Student: How does the starting design sit on its target, a DUF4232 domain-containing protein from Enterobacterales?

Target: MFKLKFNSVTFLCLLPVASALADSTPILPCRSADIRLHTDDRNGLYDGMSQGGMSLVLYNAGEAPCMLPPRPALSFSDAEHRPLTAERRTARGMYPGPALPPVIVPAGEALQILLRWVASDAFDGGHCIRPAFVSLALDGGALSAPFNRTMCAVKGQTGYYSQSLTGTP

Starting minibinder: MEEAPPSPLSENERRYRRYQIYFLQAYDRFEEDGDEKYYEKMLKYLKRLLEHSENLTERQYRKVREAYQEVEKYQ

Tutor: Its first helix lies along the target's proline-rich stretch from Pro98 to Pro106, supported by helices 2 and 3. All structures and outcomes here are computational predictions, not experimental measurements. Each mutant is compared with the template, the best design so far. Changed residues are always the binder's, and the partners they touch are the target's.

Student: What does L9M/E13F/Y27Q/A67N do? Leu9, in a loop, touches Pro65, Ile104 and Pro106; Glu13 touches Ile27; Tyr27 meets Arg71, Pro98, Leu100 and Leu165; Ala67 meets Pro101.

Tutor: It ranks far worse, with no reliable placement. Glutamine probably cannot cover that largely nonpolar patch as a ring does, though any of the changes could contribute.

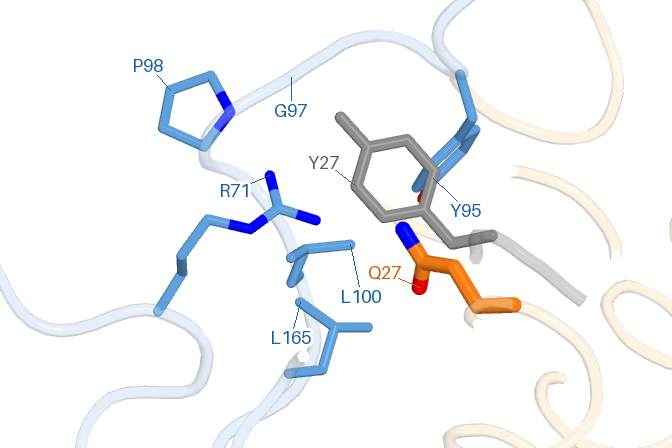
Y27Q near target Arg71, Pro98, Leu100 and Leu165, with the old side chain gray, the new orange and target residues blue. These views use one predicted model apiece and draw its polar contacts as dashes; the discussion ignores those that don't recur across predictions.

Student: And Y16M/F23Y/N55W? In helix 1, Tyr16 touches Ile104 and hydrogen-bonds to Pro102's backbone, while Phe23 rests on Leu100 and Pro101. Loop residue Asn55 bonds backbone to backbone with Ile27.

Tutor: Predicted affinity is much lower. Met16 keeps only Ile104, Trp55 just grazes Ser24, and Tyr23 trades Leu100 for a bond to Ala99's backbone. Binder Gln20 also leaves Pro101, suggesting a loosened central grip.

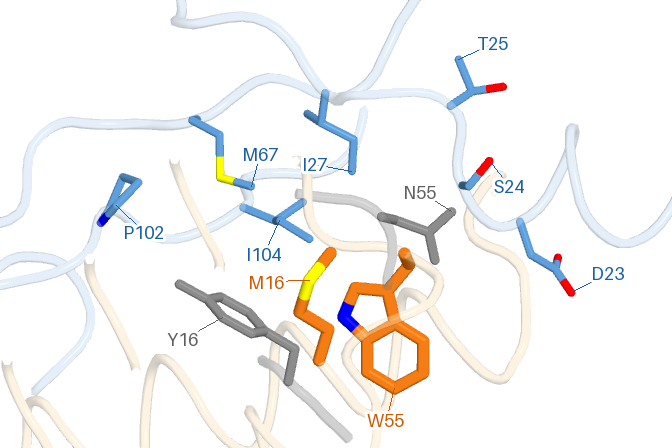
Y16M and N55W with target Ser24, Ile27, Pro102 and Ile104.

Student: L9N/F23I/Q25S alters the nonpolar contacts of Leu9 and Phe23, plus Gln25, which brushes Thr166.

Tutor: It comes out far behind in the prediction. The binder shifts, and all the new side chains only skim the target. Lost nonpolar packing is a plausible cause.

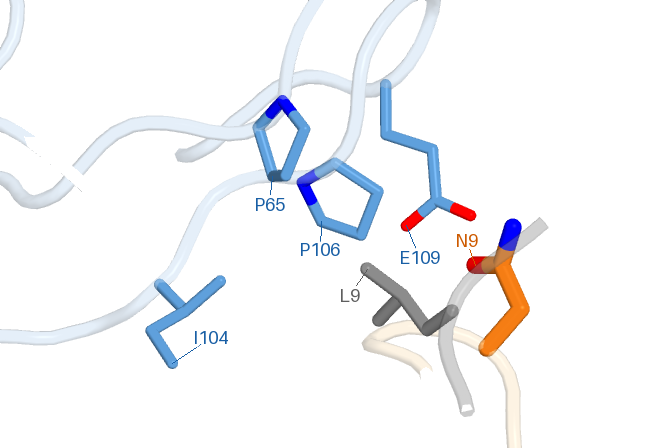
L9N near target Pro65, Ile104, Pro106 and Glu109.

Student: What about L9W/Y16V/I21L/E70Q? Leu9 and Tyr16 share Ile104, and Ile21 has no steady partner. Glu70, in helix 3, touches Pro98 and bonds to Ala99's backbone.

Tutor: The calculation strongly disfavors it and finds no dependable pose. Reshaping both residues over Ile104 may spoil the fit.

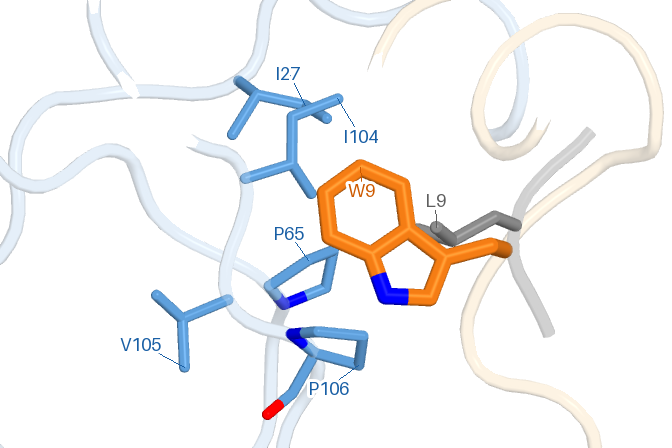
L9W laid onto the template's pose, near target Pro65, Ile104 and Pro106.

Student: L9I/F23R/Y39F revisits Leu9 on Pro65 and Phe23 on Leu100. Tyr39, in helix 2, makes no lasting contact.

Tutor: This ranks much worse, and its position is uncertain. Arginine may bring an unpartnered charge to a nonpolar surface.

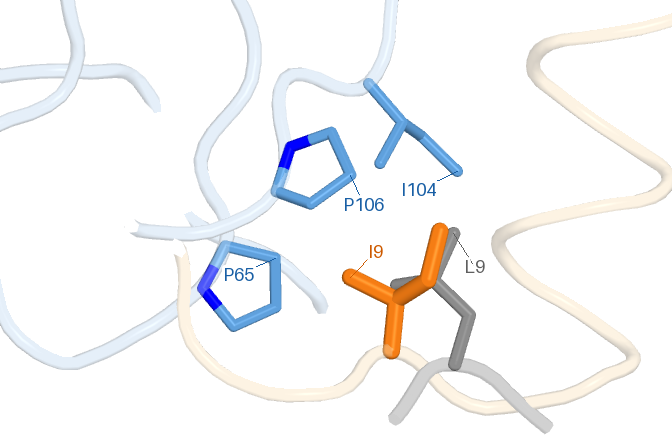
L9I overlaid on the template's pose, beside target Pro65, Ile104 and Pro106.

Student: How does Q20D/E31D/E32D fare? In helix 1, Gln20 bonds to the backbone of Pro101 and Pro102 and touches Val103. Glu31 forms a salt bridge with Arg71, and Glu32 grazes Arg92.

Tutor: Predicted affinity is far lower, with no trustworthy pose. Aspartate cannot donate glutamine's hydrogen bonds, and at position 31 it may fall short of Arg71.

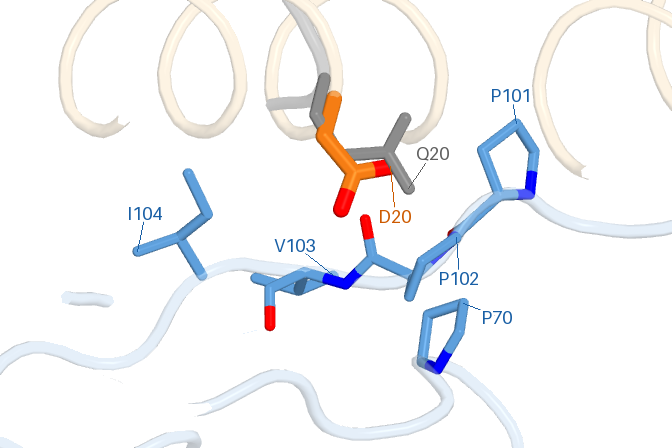
Q20D laid onto the template's pose, near target Pro101, Pro102 and Val103.

Student: And R17M/F23Y/E32D? Arg17, in helix 1, touches Pro106 and pairs with Glu109; Phe23 covers Leu100 and Pro101, and Glu32 skims Arg92.

Tutor: It ranks worse. Met17 lies against Ile104 and Pro106 without the salt bridge, Tyr23 keeps only Pro101, and Asp32 still skims Arg92. New packing may only partly repay the losses.

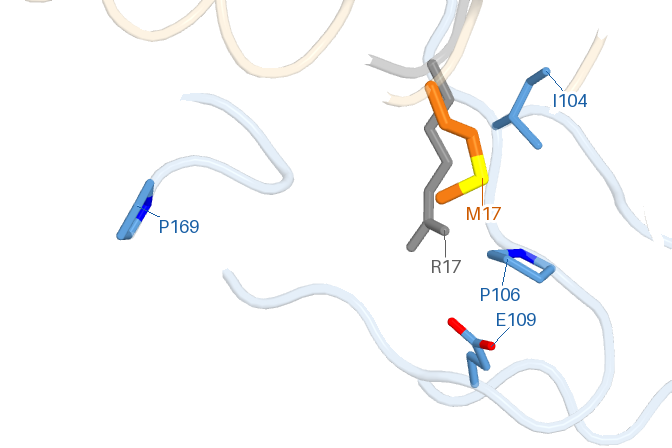
R17M with target Ile104, Pro106 and Glu109.

Student: P5R/L9A/E31H/V64A changes Pro5, a loop residue without steady contacts, Leu9 on Ile104, Glu31 on Arg71, and helix 3's Val64 on Pro101.

Tutor: The prediction puts it far behind, without a convincing pose. Alanines offer less packing surface, and histidine lacks the negative charge that suits Arg71; both could matter.

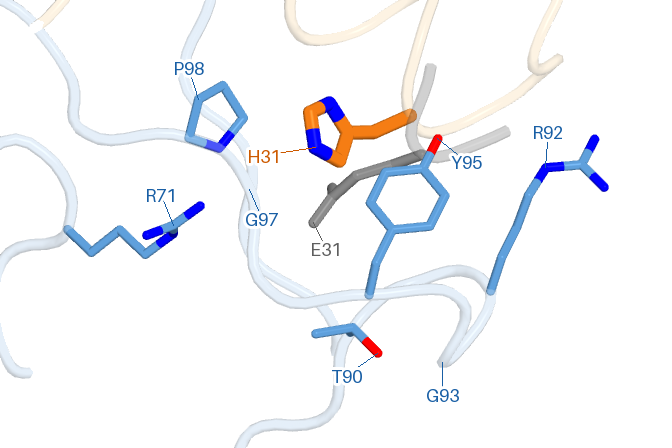
E31H near target Arg71, Thr90 and Arg92.

Student: What of F23Y/E31K/Q60R/E70P? Phe23 meets Leu100 and Glu31 meets Arg71, while Gln60 and Glu70, in helix 3, bond to the backbones of Ile27 and Ala99 respectively.

Tutor: It is heavily disfavored by the calculation, and its placement is unresolved. Lysine could repel Arg71, and proline could disrupt helix 3.

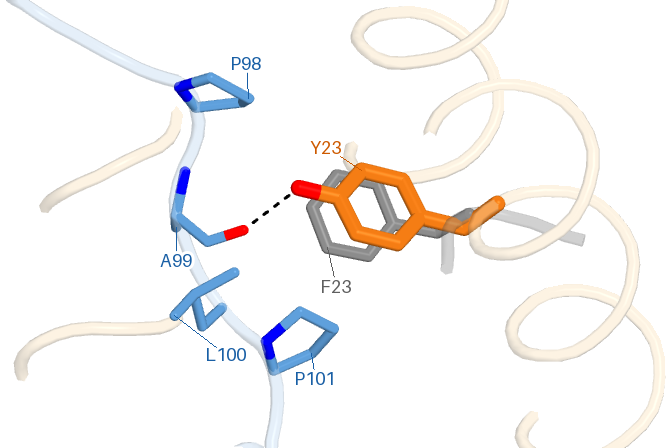
F23Y beside target Pro98, Ala99, Leu100 and Pro101.

Student: L9F/E31D/L46Q/Y74F involves Leu9 on Pro65, Glu31 on Arg71, helix 2's Leu46 on Pro101, and helix 3's Tyr74 on Met94.

Tutor: Predicted affinity is much lower, again without a reliable pose. Besides shortening the acid, it puts a polar group where leucine met a proline ring, probably a poor match.

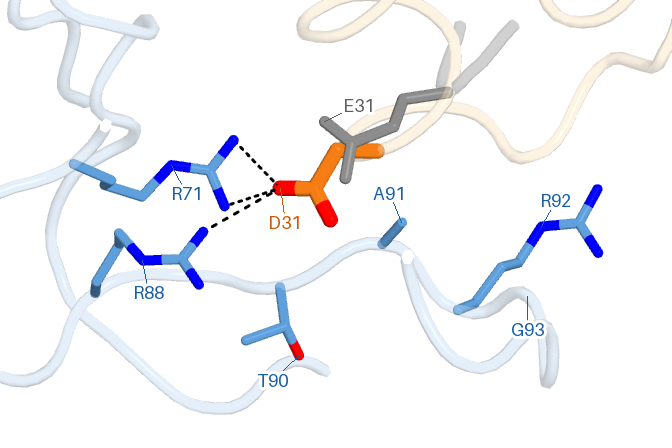
E31D near target Arg71, Thr90 and Arg92.

Student: And F30H/L46Y/K63E? Phe30, in helix 1, rests on Met94 and Leu46 on Pro101. Lys63, in helix 3, brushes Ala99.

Tutor: It ranks far worse and cannot be placed with confidence. Histidine may be too polar for Met94, or tyrosine too bulky at position 46.

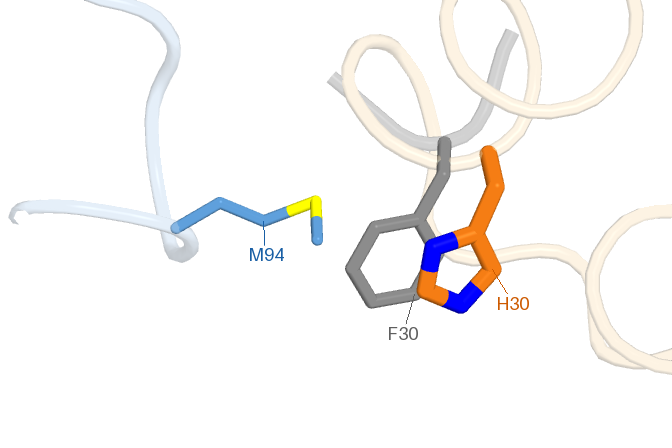
F30H beside target Met94.

Student: Q20W/F23W/Y27F/D28E runs along helix 1. Gln20, Phe23 and Tyr27 line Pro98 to Val103, and Asp28 bonds to Ser164 and Leu165's backbone.

Tutor: It comes out well behind in the prediction, with no credible pose. Neighboring tryptophans might crowd each other, and glutamate might overshoot aspartate's partners.

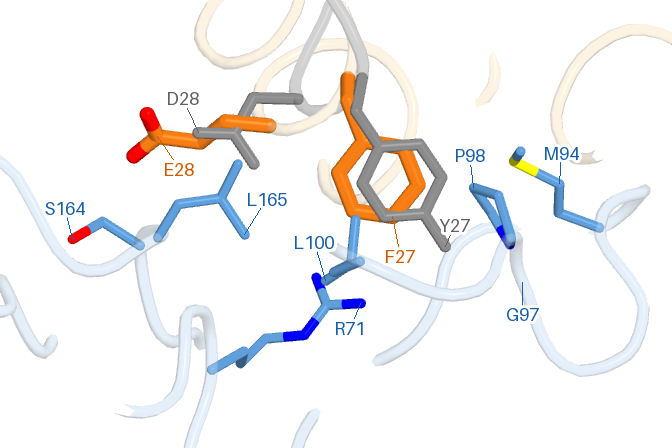
Y27F and D28E with target Pro98, Leu100, Ser164 and Leu165.

Student: What about R17A/F23Y/Q25N, where Arg17 pairs with Glu109, Phe23 covers Leu100 and Pro101, and Gln25 grazes Thr166?

Tutor: The calculation strongly disfavors it. Ala17 loses steady contact, Tyr23 keeps only Pro101, and Asn25 brushes Pro169. As in the other Tyr23 mutants with a clear pose, binder Gln20 leaves Pro101, so the added hydroxyl may disturb that region.

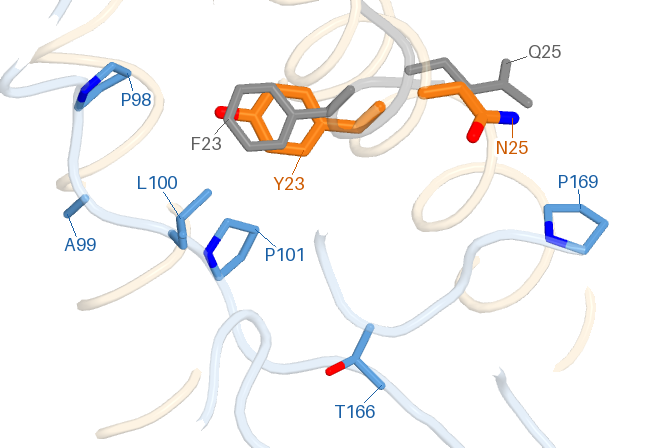
F23Y and Q25N with target Leu100, Pro101, Thr166 and Pro169.

Student: And I21T/T57P/E70Q/K73G? Ile21 and Lys73 lack steady partners, loop residue Thr57 skims Pro26 to Leu28, and Glu70 meets Pro98 and Ala99.

Tutor: Predicted affinity is higher, and this becomes the template. Pro57 settles against Ile27, Gln70 keeps glutamate's contacts, and Thr21 and Gly73 stay clear. Binder Phe30 gains Gly93 and binder Glu31 gains Thr90, though the hydrogen bonds to target Ile27 go. Proline may stiffen its loop, but no change can be credited alone.

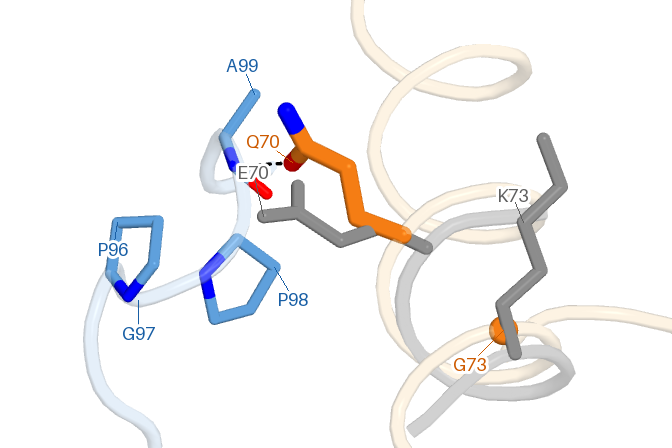
E70Q and K73G near target Pro96, Gly97, Pro98 and Ala99.

Student: On that template, what does Q20R/D33P/V71I do? Gln20 holds the backbone of Pro101 and Pro102, Asp33 grazes Arg92, and helix 3's Val71 touches Met94 and Pro98.

Tutor: It ranks far worse. Arg20 keeps those bonds and adds one to Thr166's backbone, Ile71 keeps valine's partners, and Pro33 has none. However, binder Leu9, Phe23 and Leu24 lose Ile104, Leu100 and Pro70 respectively, which may outweigh the added bond.

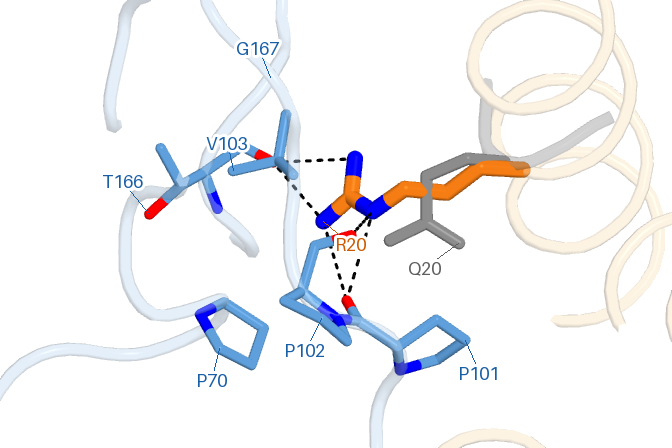
Q20R with target Pro101, Pro102, Val103 and Thr166.

Student: E13Q/L24R/Q25K/Y27R is all in helix 1. Glu13 touches Ile27, Leu24 meets Pro70 and Leu165, Gln25 skims Thr166, and Tyr27 covers Pro98, Leu100 and Leu165.

Tutor: The prediction leaves it far behind, with no settled pose. Clustered positive charges probably suit that nonpolar patch poorly.

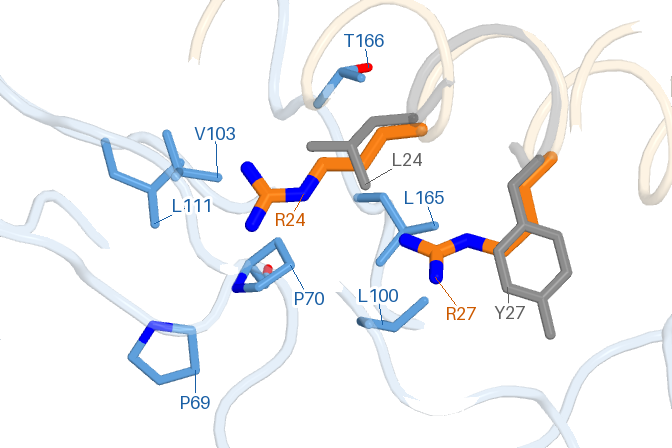
Y27R and L24R laid onto the template's pose, near target Pro70, Leu100 and Leu165.

Student: How about Q20Y/L43I/A67L? Gln20 bonds to the backbone of Pro101 and Pro102, Ala67 touches Pro101, and Leu43, in helix 2, has no steady partner.

Tutor: The calculation favors it, making it the template. Tyr20 keeps the Pro101 bond and lies against Pro101 and Val103, Leu67 spans Pro98 and Pro101, and Ile43 stays clear. Binder Tyr27 gains Met94 and binder Gln25 gains Thr168. Fuller coverage of the prolines may offset the lost bonds to Pro102, though the changes' effects are inseparable.

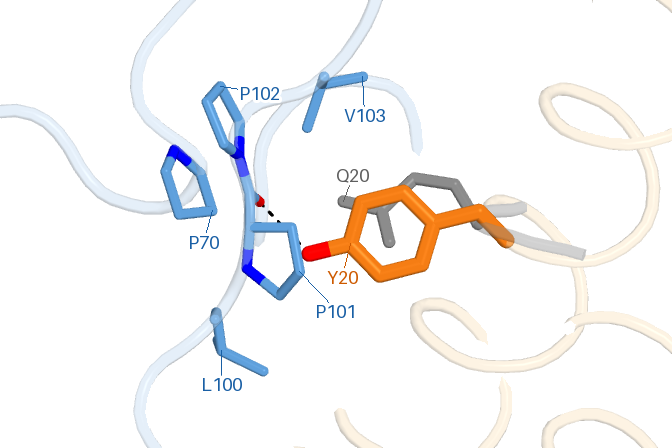
Q20Y with target Leu100, Pro101, Pro102 and Val103.

Student: And S10N/R17F/D28N/L67K? Loop residue Ser10 has no steady contact. Arg17 bonds to Glu109 and Ile104's backbone, Asp28 to Thr168 and Leu165's backbone, and Leu67 covers Pro98 and Pro101.

Tutor: Predicted affinity is far lower, and the pose is unreliable. Phenylalanine cannot form the salt bridge, and lysine likely matches the prolines poorly.

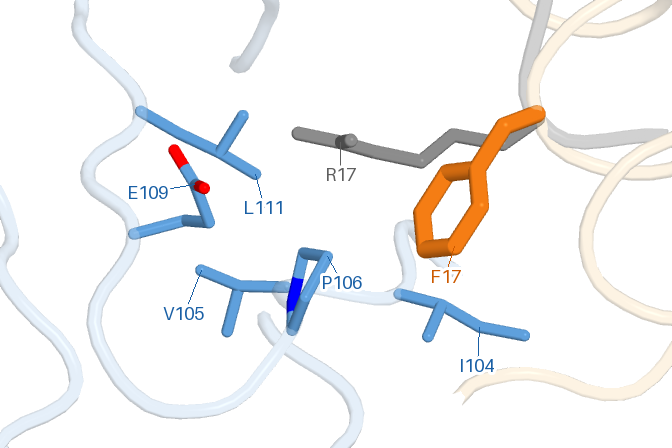
R17F near target Ile104, Pro106 and Glu109.

Student: Which design is best overall?

Tutor: The one carrying I21T/T57P/E70Q/K73G and Q20Y/L43I/A67L. It ranks far better than the start, and its interface is predicted with confidence.

Final design: MEEAPPSPLSENERRYRRYYTYFLQAYDRFEEDGDEKYYEKMIKYLKRLLEHSENLPERQYRKVRELYQQVEGYQ

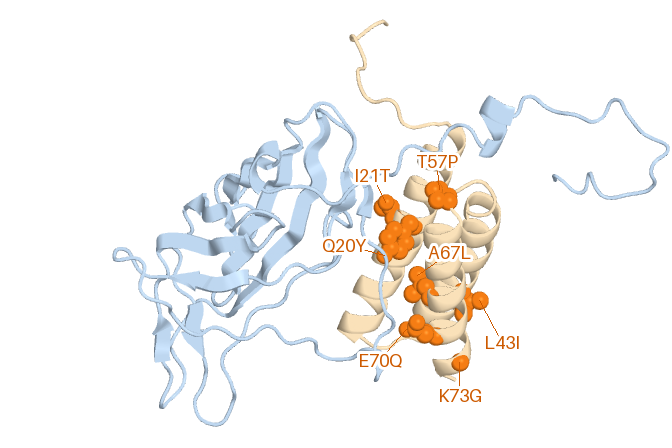
The whole final complex, with the target pale blue, the binder pale orange and side chains that differ from the start as orange spheres.

Student: So what does this target want from a binder?

Tutor: The predictions favor nonpolar and aromatic cover for its proline-rich stretch. On the binder, that means Leu9 and Tyr16 over target Ile104; Tyr20 and Leu67 on target Pro101; Phe23, Leu24 and Tyr27 around target Leu100; and Phe30, Val71 and Tyr74 on target Met94.

They also favor matched polar groups around that cover: binder Arg17 for target Glu109, Glu31 for Arg71, Asp28 for Thr168 and Leu165's backbone, and Gln70 for Ala99's backbone.

The predictions argue against charges on the nonpolar patches and against losing either salt bridge. Every mutant replacing binder Leu9 or Phe23 falls behind too, although the changes always come in groups, so each preference remains an inference.